The target is a CBS domain-containing protein from Pseudoalteromonas. Its site combines exposed loops with parts of neighboring helices and strands, and the design facing it is a 68-residue helical minibinder.

Target sequence: MSKLYVRDIMSPDFPALTADTELTDAITLLQKHHLIGAPVVDTQRHLVGFVSEQQMLKPLLNSSYFCDGKVQVGDLLATPALSVEAATTVVDLAQRMQQNNPKVYPVINEGKVIGIVTRSQVVAALKESYLSCAG

Starting binder: SMERIIELIERIEELRGRLDIYDAQLNALIAAGEIDSEEAYKVQYEYNDVFKAWWNAKDELEEAIAAQ

Here is the predicted structure of the unmutated complex.
Amino acid sequence: MSKLYVRDIMSPDFPALTADTELTDAITLLQKHHLIGAPVVDTQRHLVGFVSEQQMLKPLLNSSYFCDGKVQVGDLLATPALSVEAATTVVDLAQRMQQNNPKVYPVINEGKVIGIVTRSQVVAALKESYLSCAG
Amino acid sequence: SMERIIELIERIEELRGRLDIYDAQLNALIAAGEIDSEEAYKVQYEYNDVFKAWWNAKDELEEAIAAQ
Repeated sequence: MSKLYVRDIMSPDFPALTADTELTDAITLLQKHHLIGAPVVDTQRHLVGFVSEQQMLKPLLNSSYFCDGKVQVGDLLATPALSVEAATTVVDLAQRMQQNNPKVYPVINEGKVIGIVTRSQVVAALKESYLSCAG
Repeated sequence: SMERIIELIERIEELRGRLDIYDAQLNALIAAGEIDSEEAYKVQYEYNDVFKAWWNAKDELEEAIAAQ
């Protein structure tokens, strides 16, 4: 049975953010793509961080309280983002997801973000493999 | 065969050149703030197609070398 890789199931049309993206624009982009988070990249698409809706709650509460609308994505970046290599197998990523709870991973190659992969995509891919063995 | 290996090496180099072109286009679009545009998504899909071909060619090369 041939191996299935993250690069085979990932979404290449992901919303990439930069550090100078305004918080409100980032929220709009996440909502448009039905995502709870997105990678943050530099101008060469290297991964510099990951921002999630959960991280946005505090600055949104502070901004509405003080009416200061100048929060940028870069202001939210604190820790290195978890990511997955394009060459990683779907099985290996699934095992990693069992040990951790990230629902979305930036997919990287040579440090550059080339897509995103979600837990739903991994589950869907494993379901297809499971069903083909039932035949 | 050595002919197969040479062909794969040339193909990998050609595909890498195409990736570099798309890479420059995407970098320019990010710098312009245009990453959520129809043009950017078209380039992302084209990049993805070439990227998968490039990776598959590298896998084939490894198999061809191992068969020597």

Every structure, gain and loss described here is computed rather than measured. Each mutant is built on and compared with the reference, the best design so far.

## Mutant 1

Binder D23 forms salt bridges with target R45 and K112, N27 hydrogen-bonds to that arginine, and F51 lies against target R7, A86, N109 and I114. Is D23E+N27A+F51L beneficial, detrimental or neutral?

Strongly detrimental, by prediction. No reliable bound arrangement emerges, so contacts cannot identify the responsible change.

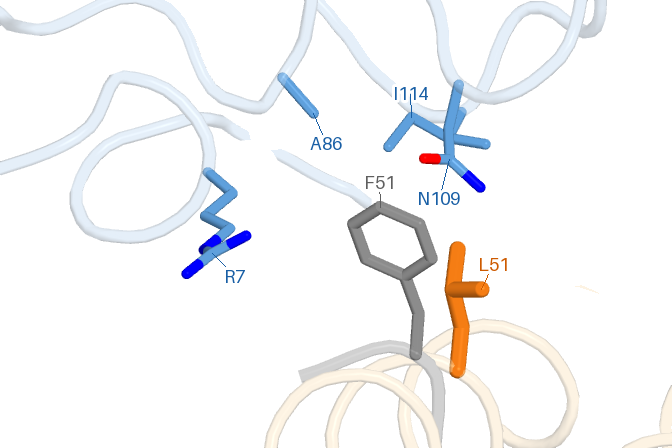
F51L is shown beside target R7, A86, N109 and I114, with the old side chain gray, the new orange and the target blue. Throughout, dashed lines are the polar contacts of just the one model drawn; the text counts only contacts that most of the models share.

## Mutant 2

Binder Y45 touches target P12 and hydrogen-bonds to D13, while binder W55 meets target R7 and A87. Weaker or stronger with Y45F+W55Q?

Much weaker in the model, which cannot place the binder convincingly. Losing the hydroxyl, the broad indole ring or both may explain it.

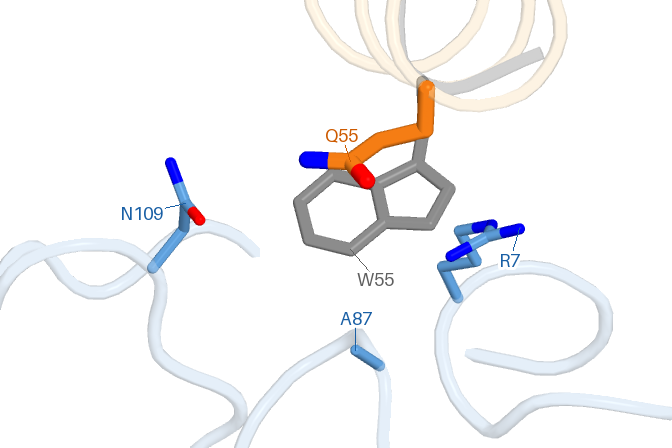
W55Q appears with target R7, A87 and N109.

## Mutant 3

Binder Q44 and N48 rest on target P12, and Y47 on target I114; Q44 also hydrogen-bonds to the target's F14 backbone. Is Q44F+Y47F+N48M a good or bad idea for binding?

Bad: predicted binding falls sharply, with no dependable pose. One possible cost is that phenylalanine cannot supply glutamine's hydrogen bond.

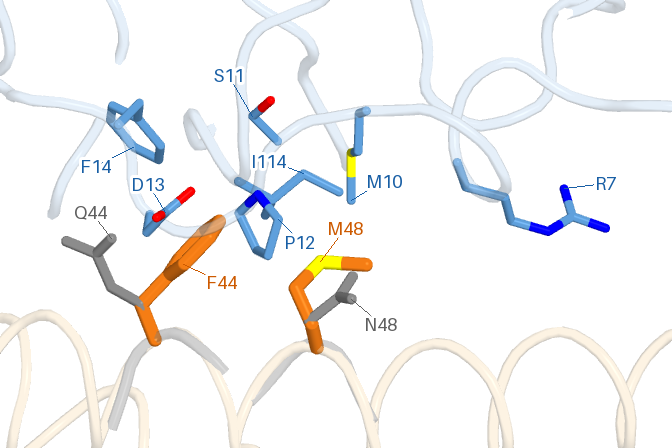
Q44F and N48M are overlaid on the reference pose near target M10, P12 and F14.

## Mutant 4

Binder loop residue D36 pairs with target K32 and hydrogen-bonds to H33, while binder Y45 bonds to target D13. Does D36F+Y45R help, hurt or do neither?

It is predicted to hurt. The binder's placement is uncertain, but removing aspartate's charge or tyrosine's ring could be the cause.

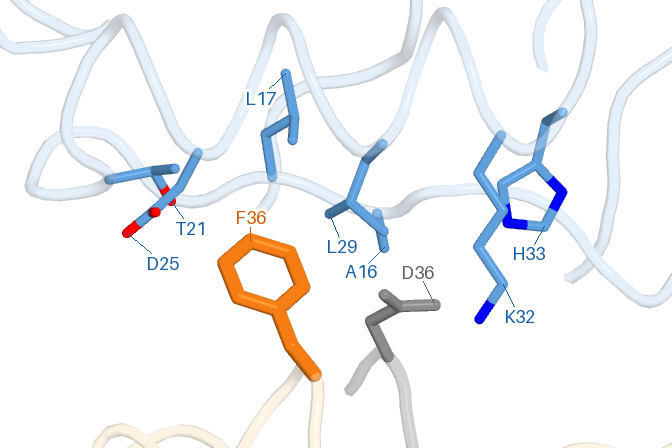
D36F appears with target L29, K32 and H33.

## Mutant 5

Binder D23 bridges target R45 and K112, whereas binder Q25 and A40 make no lasting target contact. Weaker or stronger with D23E+Q25E+A40R?

Stronger, by prediction, and all three changes enter the reference. E23 keeps the salt bridge to target K112 and leans on R45, while binder E25 remains unengaged. R40, on the second helix, hydrogen-bonds to the target's F14 backbone, and binder I35 gains a backbone bond to target A16. These additions may outweigh a lost bridge between binder R16 and target E110, though no change is tested alone.

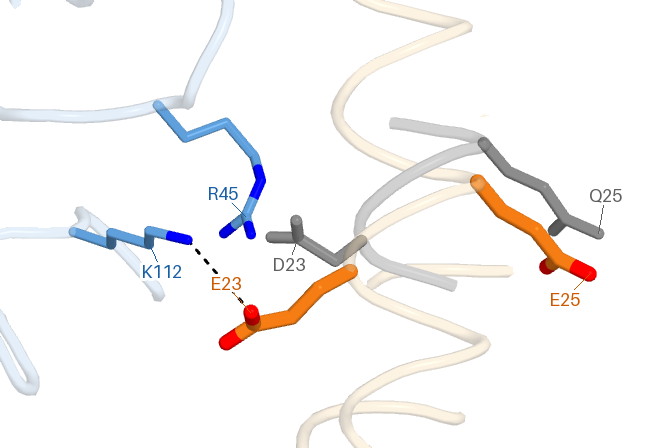
D23E and Q25E are drawn with target R45 and K112.

## Mutant 6

Binder R40 holds the target's F14 backbone, F51 covers the patch around target I114, and K52 grazes target R7 and D8. Good or bad idea: R40G+F51Y+K52Y?

Bad: modelled binding drops steeply, and no clear pose remains. Glycine cannot reproduce arginine's side-chain bond and may loosen the helix, although either tyrosine could contribute.

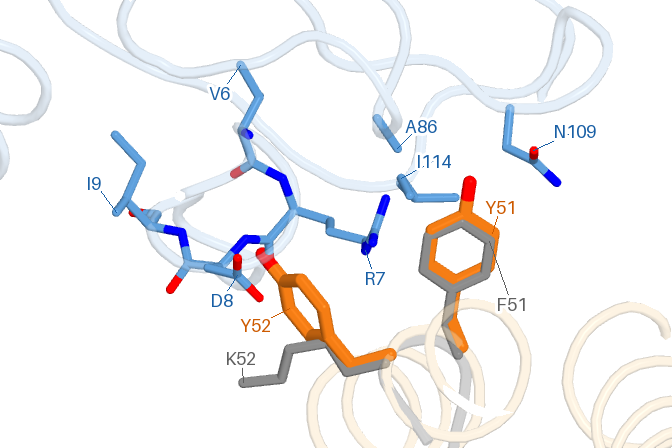
F51Y and K52Y are overlaid on the reference pose near target R7, D8 and I114.

## Mutant 7

Binder E23 pairs with target K112, L26 rests against target R45, and K52 brushes the target's surface. Is E23P+L26M+K52Y beneficial, detrimental or neutral?

Highly detrimental in the prediction, without a trustworthy complex. Proline removes a charge and may distort the first helix.

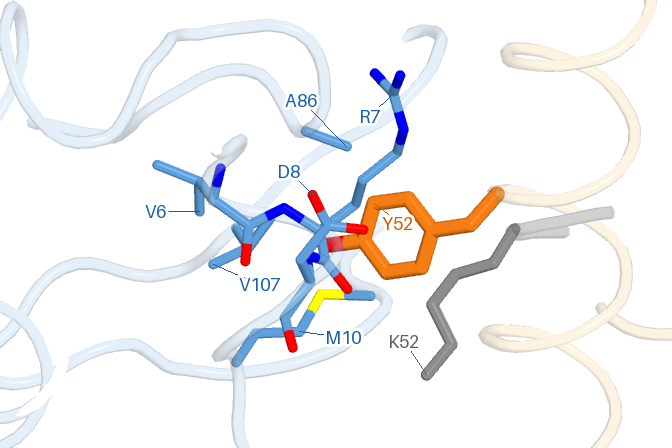
K52Y is overlaid on the reference pose near target R7, D8 and M10.

## Mutant 8

Binder L26 lies along target R45, and K52 only skims target R7 and D8. Weaker or stronger with L26T+K52Q?

Far weaker, as computed, and the placement is unresolved. Threonine is shorter and less suited to helices than leucine, so it may cover arginine's hydrocarbon stem poorly.

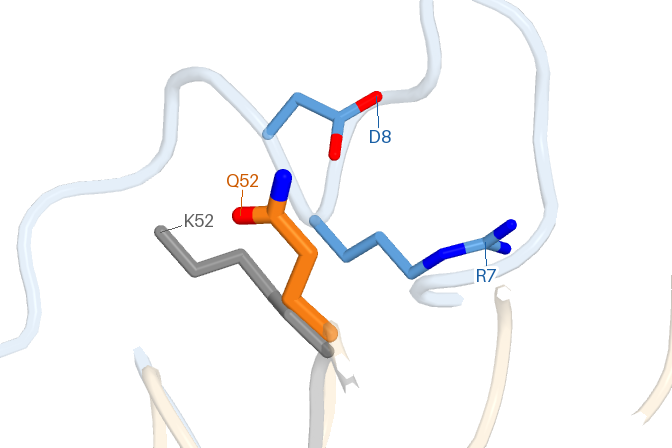
K52Q is overlaid on the reference pose beside target R7 and D8.

## Mutant 9

Binder N27 hydrogen-bonds to target Q44 and R45. Binder Y41 nestles against target D13, F14 and H33, bonding to the histidine, and W55 meets target R7 and A87. Is N27A+Y41R+W55F a good or bad idea?

Bad: expected affinity falls greatly. A27 scarcely reaches the target, while F55 keeps the same neighbors. R41 gains a salt bridge to target D13 but loses H33 and approaches the positive K32. Lost hydrogen bonds and charge repulsion probably outweigh the new pairing.

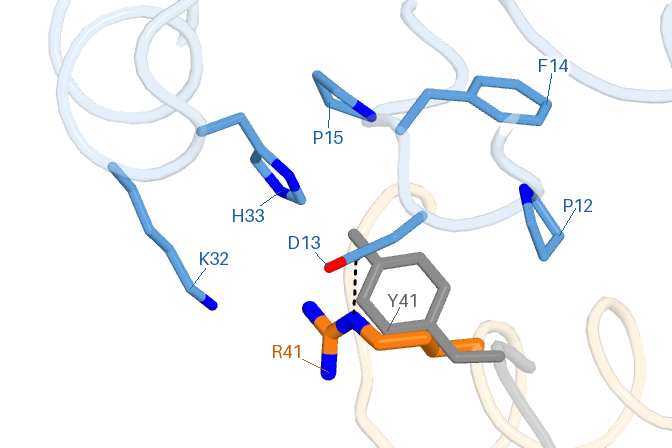
Y41R appears with target D13, F14, K32 and H33.

## Mutant 10

Binder E38 has no persistent target contact, while N48 touches target M10 and hydrogen-bonds to the I114 backbone. Does E38P+N48F help, hurt or do neither?

It helps predicted binding, and both changes join the reference. F48 covers target M10 and P12, nonpolar partners that suit an aromatic ring, and the bridge from binder R16 to target E110 returns. P38 makes no stable contact but sits near the second helix's start, where proline is often tolerated. Either change could supply the gain.

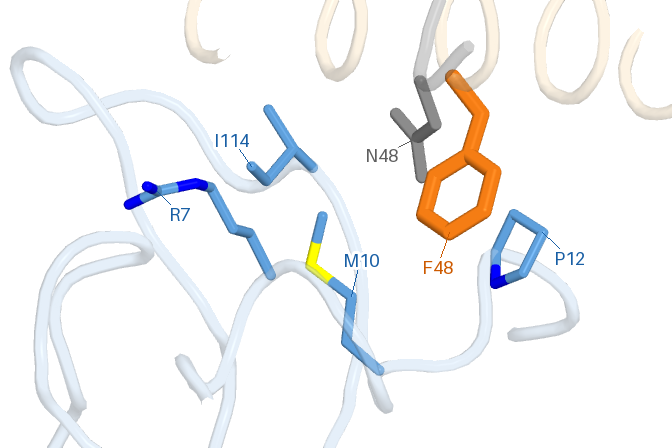
N48F is drawn with target M10, P12 and I114.

## Mutant 11

Binder N27 bonds to target Q44 and R45. In the binder's loop, I35 fits against target A16, L17 and L29. Weaker or stronger with N27H+I35W?

Much weaker by prediction, with no settled pose. The bulkier rings may not fit where the original side chains do.

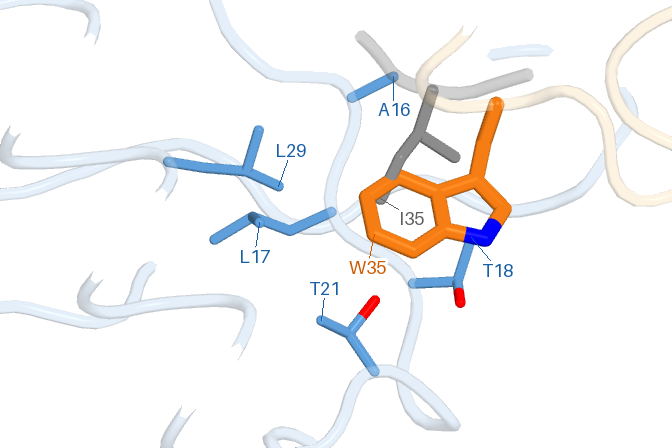
I35W appears with target A16, L17 and L29.

## Mutant 12

Binder L26 touches target R45, Y41 hydrogen-bonds to target H33 and the F14 backbone, and binder Y45 bonds to target D13. Good or bad idea: L26Y+Y41F+Y45I?

Bad: computed binding declines steeply, and the geometry is uncertain. Both original tyrosine hydroxyls disappear, a plausible cost alongside the added bulk at position 26.

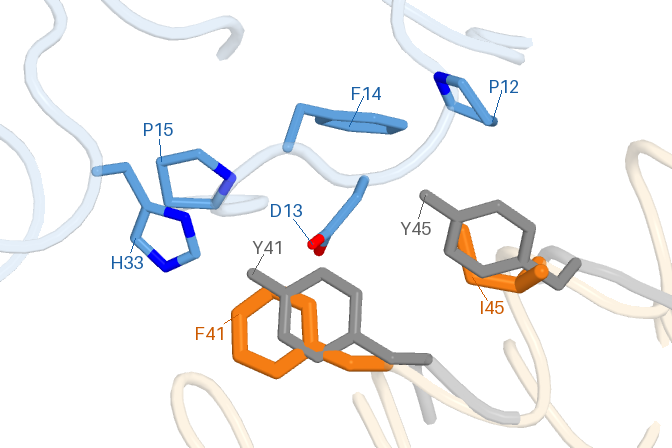
Y41F and Y45I are drawn with target P12, D13, F14 and H33.

## Mutant 13

Binder I35 contacts target A16, L17 and L29, while Y41 lies against target D13, F14 and H33. Is I35F+Y41M beneficial, detrimental or neutral?

Severely detrimental in the model. F35 keeps its backbone bond and contact with target A16 but loses both leucines, and M41 makes only glancing contacts. Hydrophobicity alone apparently cannot replace a matching shape.

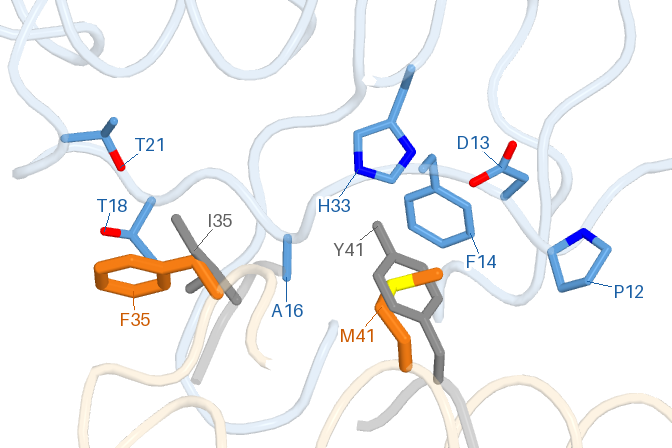
I35F and Y41M appear with target D13, F14, A16 and H33.

## Mutant 14

Binder F51 touches target R7, M10, A86, N109 and I114, while K52 just reaches target R7. Weaker or stronger with F51L+K52R?

Stronger, by prediction, and this mutant becomes the reference. L51 retains only target I114, and R52 has no lasting partner. However, binder W55 now reaches target A86, and binder Q44 hydrogen-bonds to the target's P12 backbone. The smaller leucine may let its neighbors settle better, though arginine's role is not separated. F51L also appears in mutant 1, so a losing combination does not condemn each member.

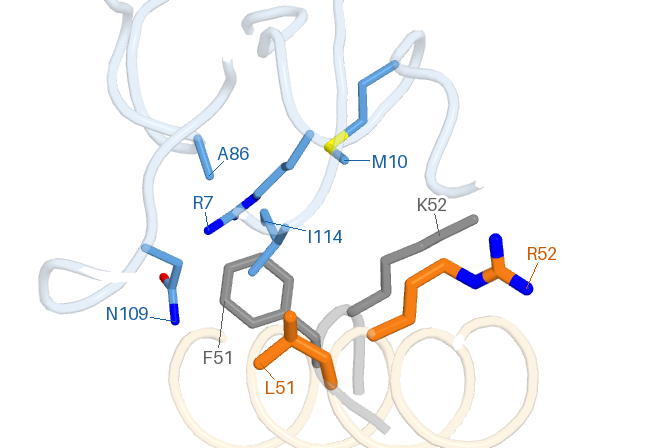
F51L and K52R are drawn with target R7, A86 and I114.

## Mutant 15

Binder I30 rests on target A16 and R45, Y45 hydrogen-bonds to target D13, and D59 pairs with target R7. Is I30E+Y45F+D59P a good or bad idea?

Bad: predicted affinity drops sharply. E30 gains a salt bridge to target R45, but binder E23 loses its own. F45 keeps its packing without the hydrogen bond, and P59 loses the target and may bend the helix. The new bridge seems merely to replace another, leaving these losses uncompensated.

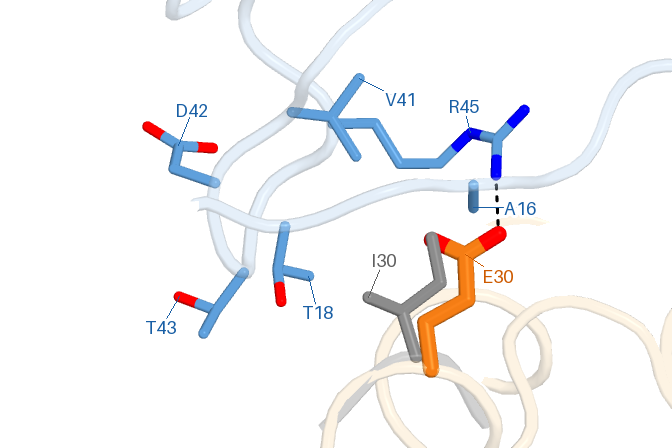
I30E appears with target A16, T43 and R45.

## Mutant 16

Binder I35 sits against target A16, L17 and L29, and F48 covers target M10 and P12. Binder W55 spans target R7, A86 and I114 and hydrogen-bonds to N109. Does I35D+F48N+W55F help, hurt or do neither?

It hurts modelled binding greatly. D35 trades nonpolar packing for a salt bridge to target R45. N48 regains its bond to the target's I114 backbone but loses P12, and F55 touches only target R7 and A87. The new polar contacts probably cannot repay the lost packing.

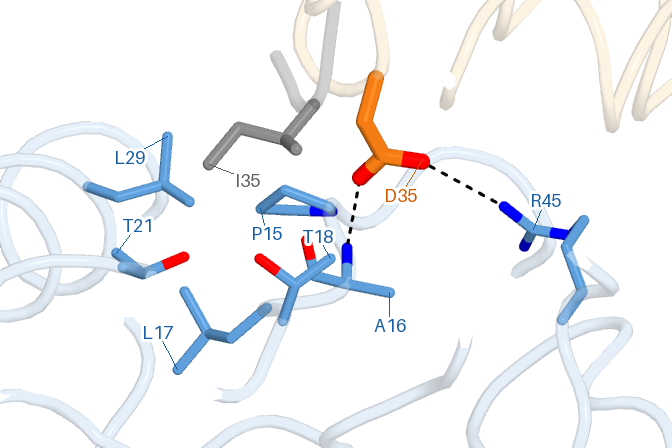
I35D is drawn with target A16, L17, L29 and R45.

## Mutant 17

Binder E23 now pairs with target R45, close to the negative E110. Binder D36 touches target L29, pairs with K32 and hydrogen-bonds to H33. Weaker or stronger with E23D+D36L?

Far weaker, as predicted. D23 bridges target R45 and K112, but L36 keeps only target L29, and binder I35 loses its backbone bond to target A16. A loosened binder loop is the likely explanation, though the changes are not separated.

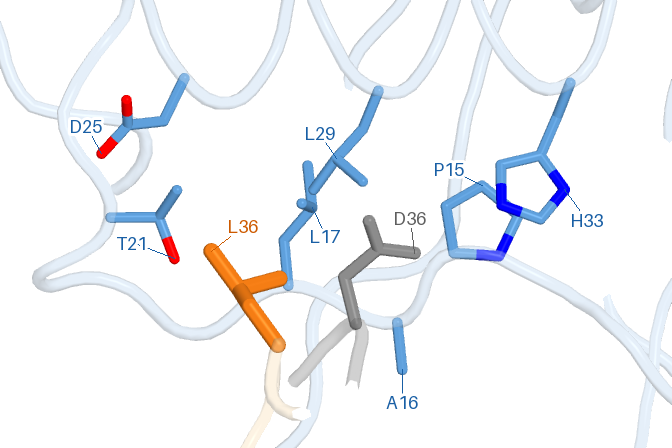
D36L appears with target A16, L29 and H33.

## What the target favors

The best design is mutant 14, carrying D23E+Q25E+E38P+A40R+N48F+F51L+K52R. It is predicted to bind far better than the start, with a confidently modelled interface.

Final binder: SMERIIELIERIEELRGRLDIYEAELNALIAAGEIDSPERYKVQYEYFDVLRAWWNAKDELEEAIAAQ

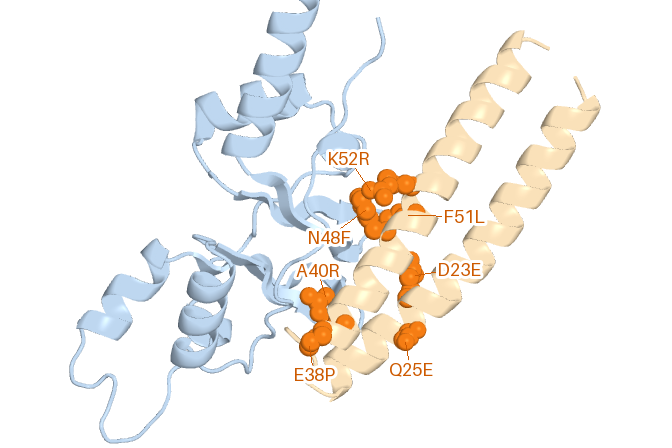
The whole complex shows the target in pale blue and the binder in pale orange, with side chains that differ from the start as orange spheres.

Because every mutant combines changes, individual preferences remain inferences. On the binder's first helix, the predictions favor surrounding target R45 with an acid at 23, aliphatic side chains at 26 and 30, and a hydrogen-bonding asparagine at 27. In the loop, they favor isoleucine at 35 against target A16, L17 and L29, and aspartate at 36 beside target K32 and H33.

On the second helix, they favor arginine at 40 and glutamine at 44 for bonds to the target backbone, and tyrosines at 41 and 45 for target H33 and D13. Phenylalanine at 48, leucine at 51 and tryptophan at 55 cover the surface around target M10, P12 and I114, while an acid at 59 meets target R7.

The predictions discourage removing those tyrosine hydroxyls, putting aromatic bulk or charge at 35, making 36 nonpolar, shrinking 55, placing proline mid-helix, and gaining a salt bridge at the expense of existing packing and hydrogen bonds.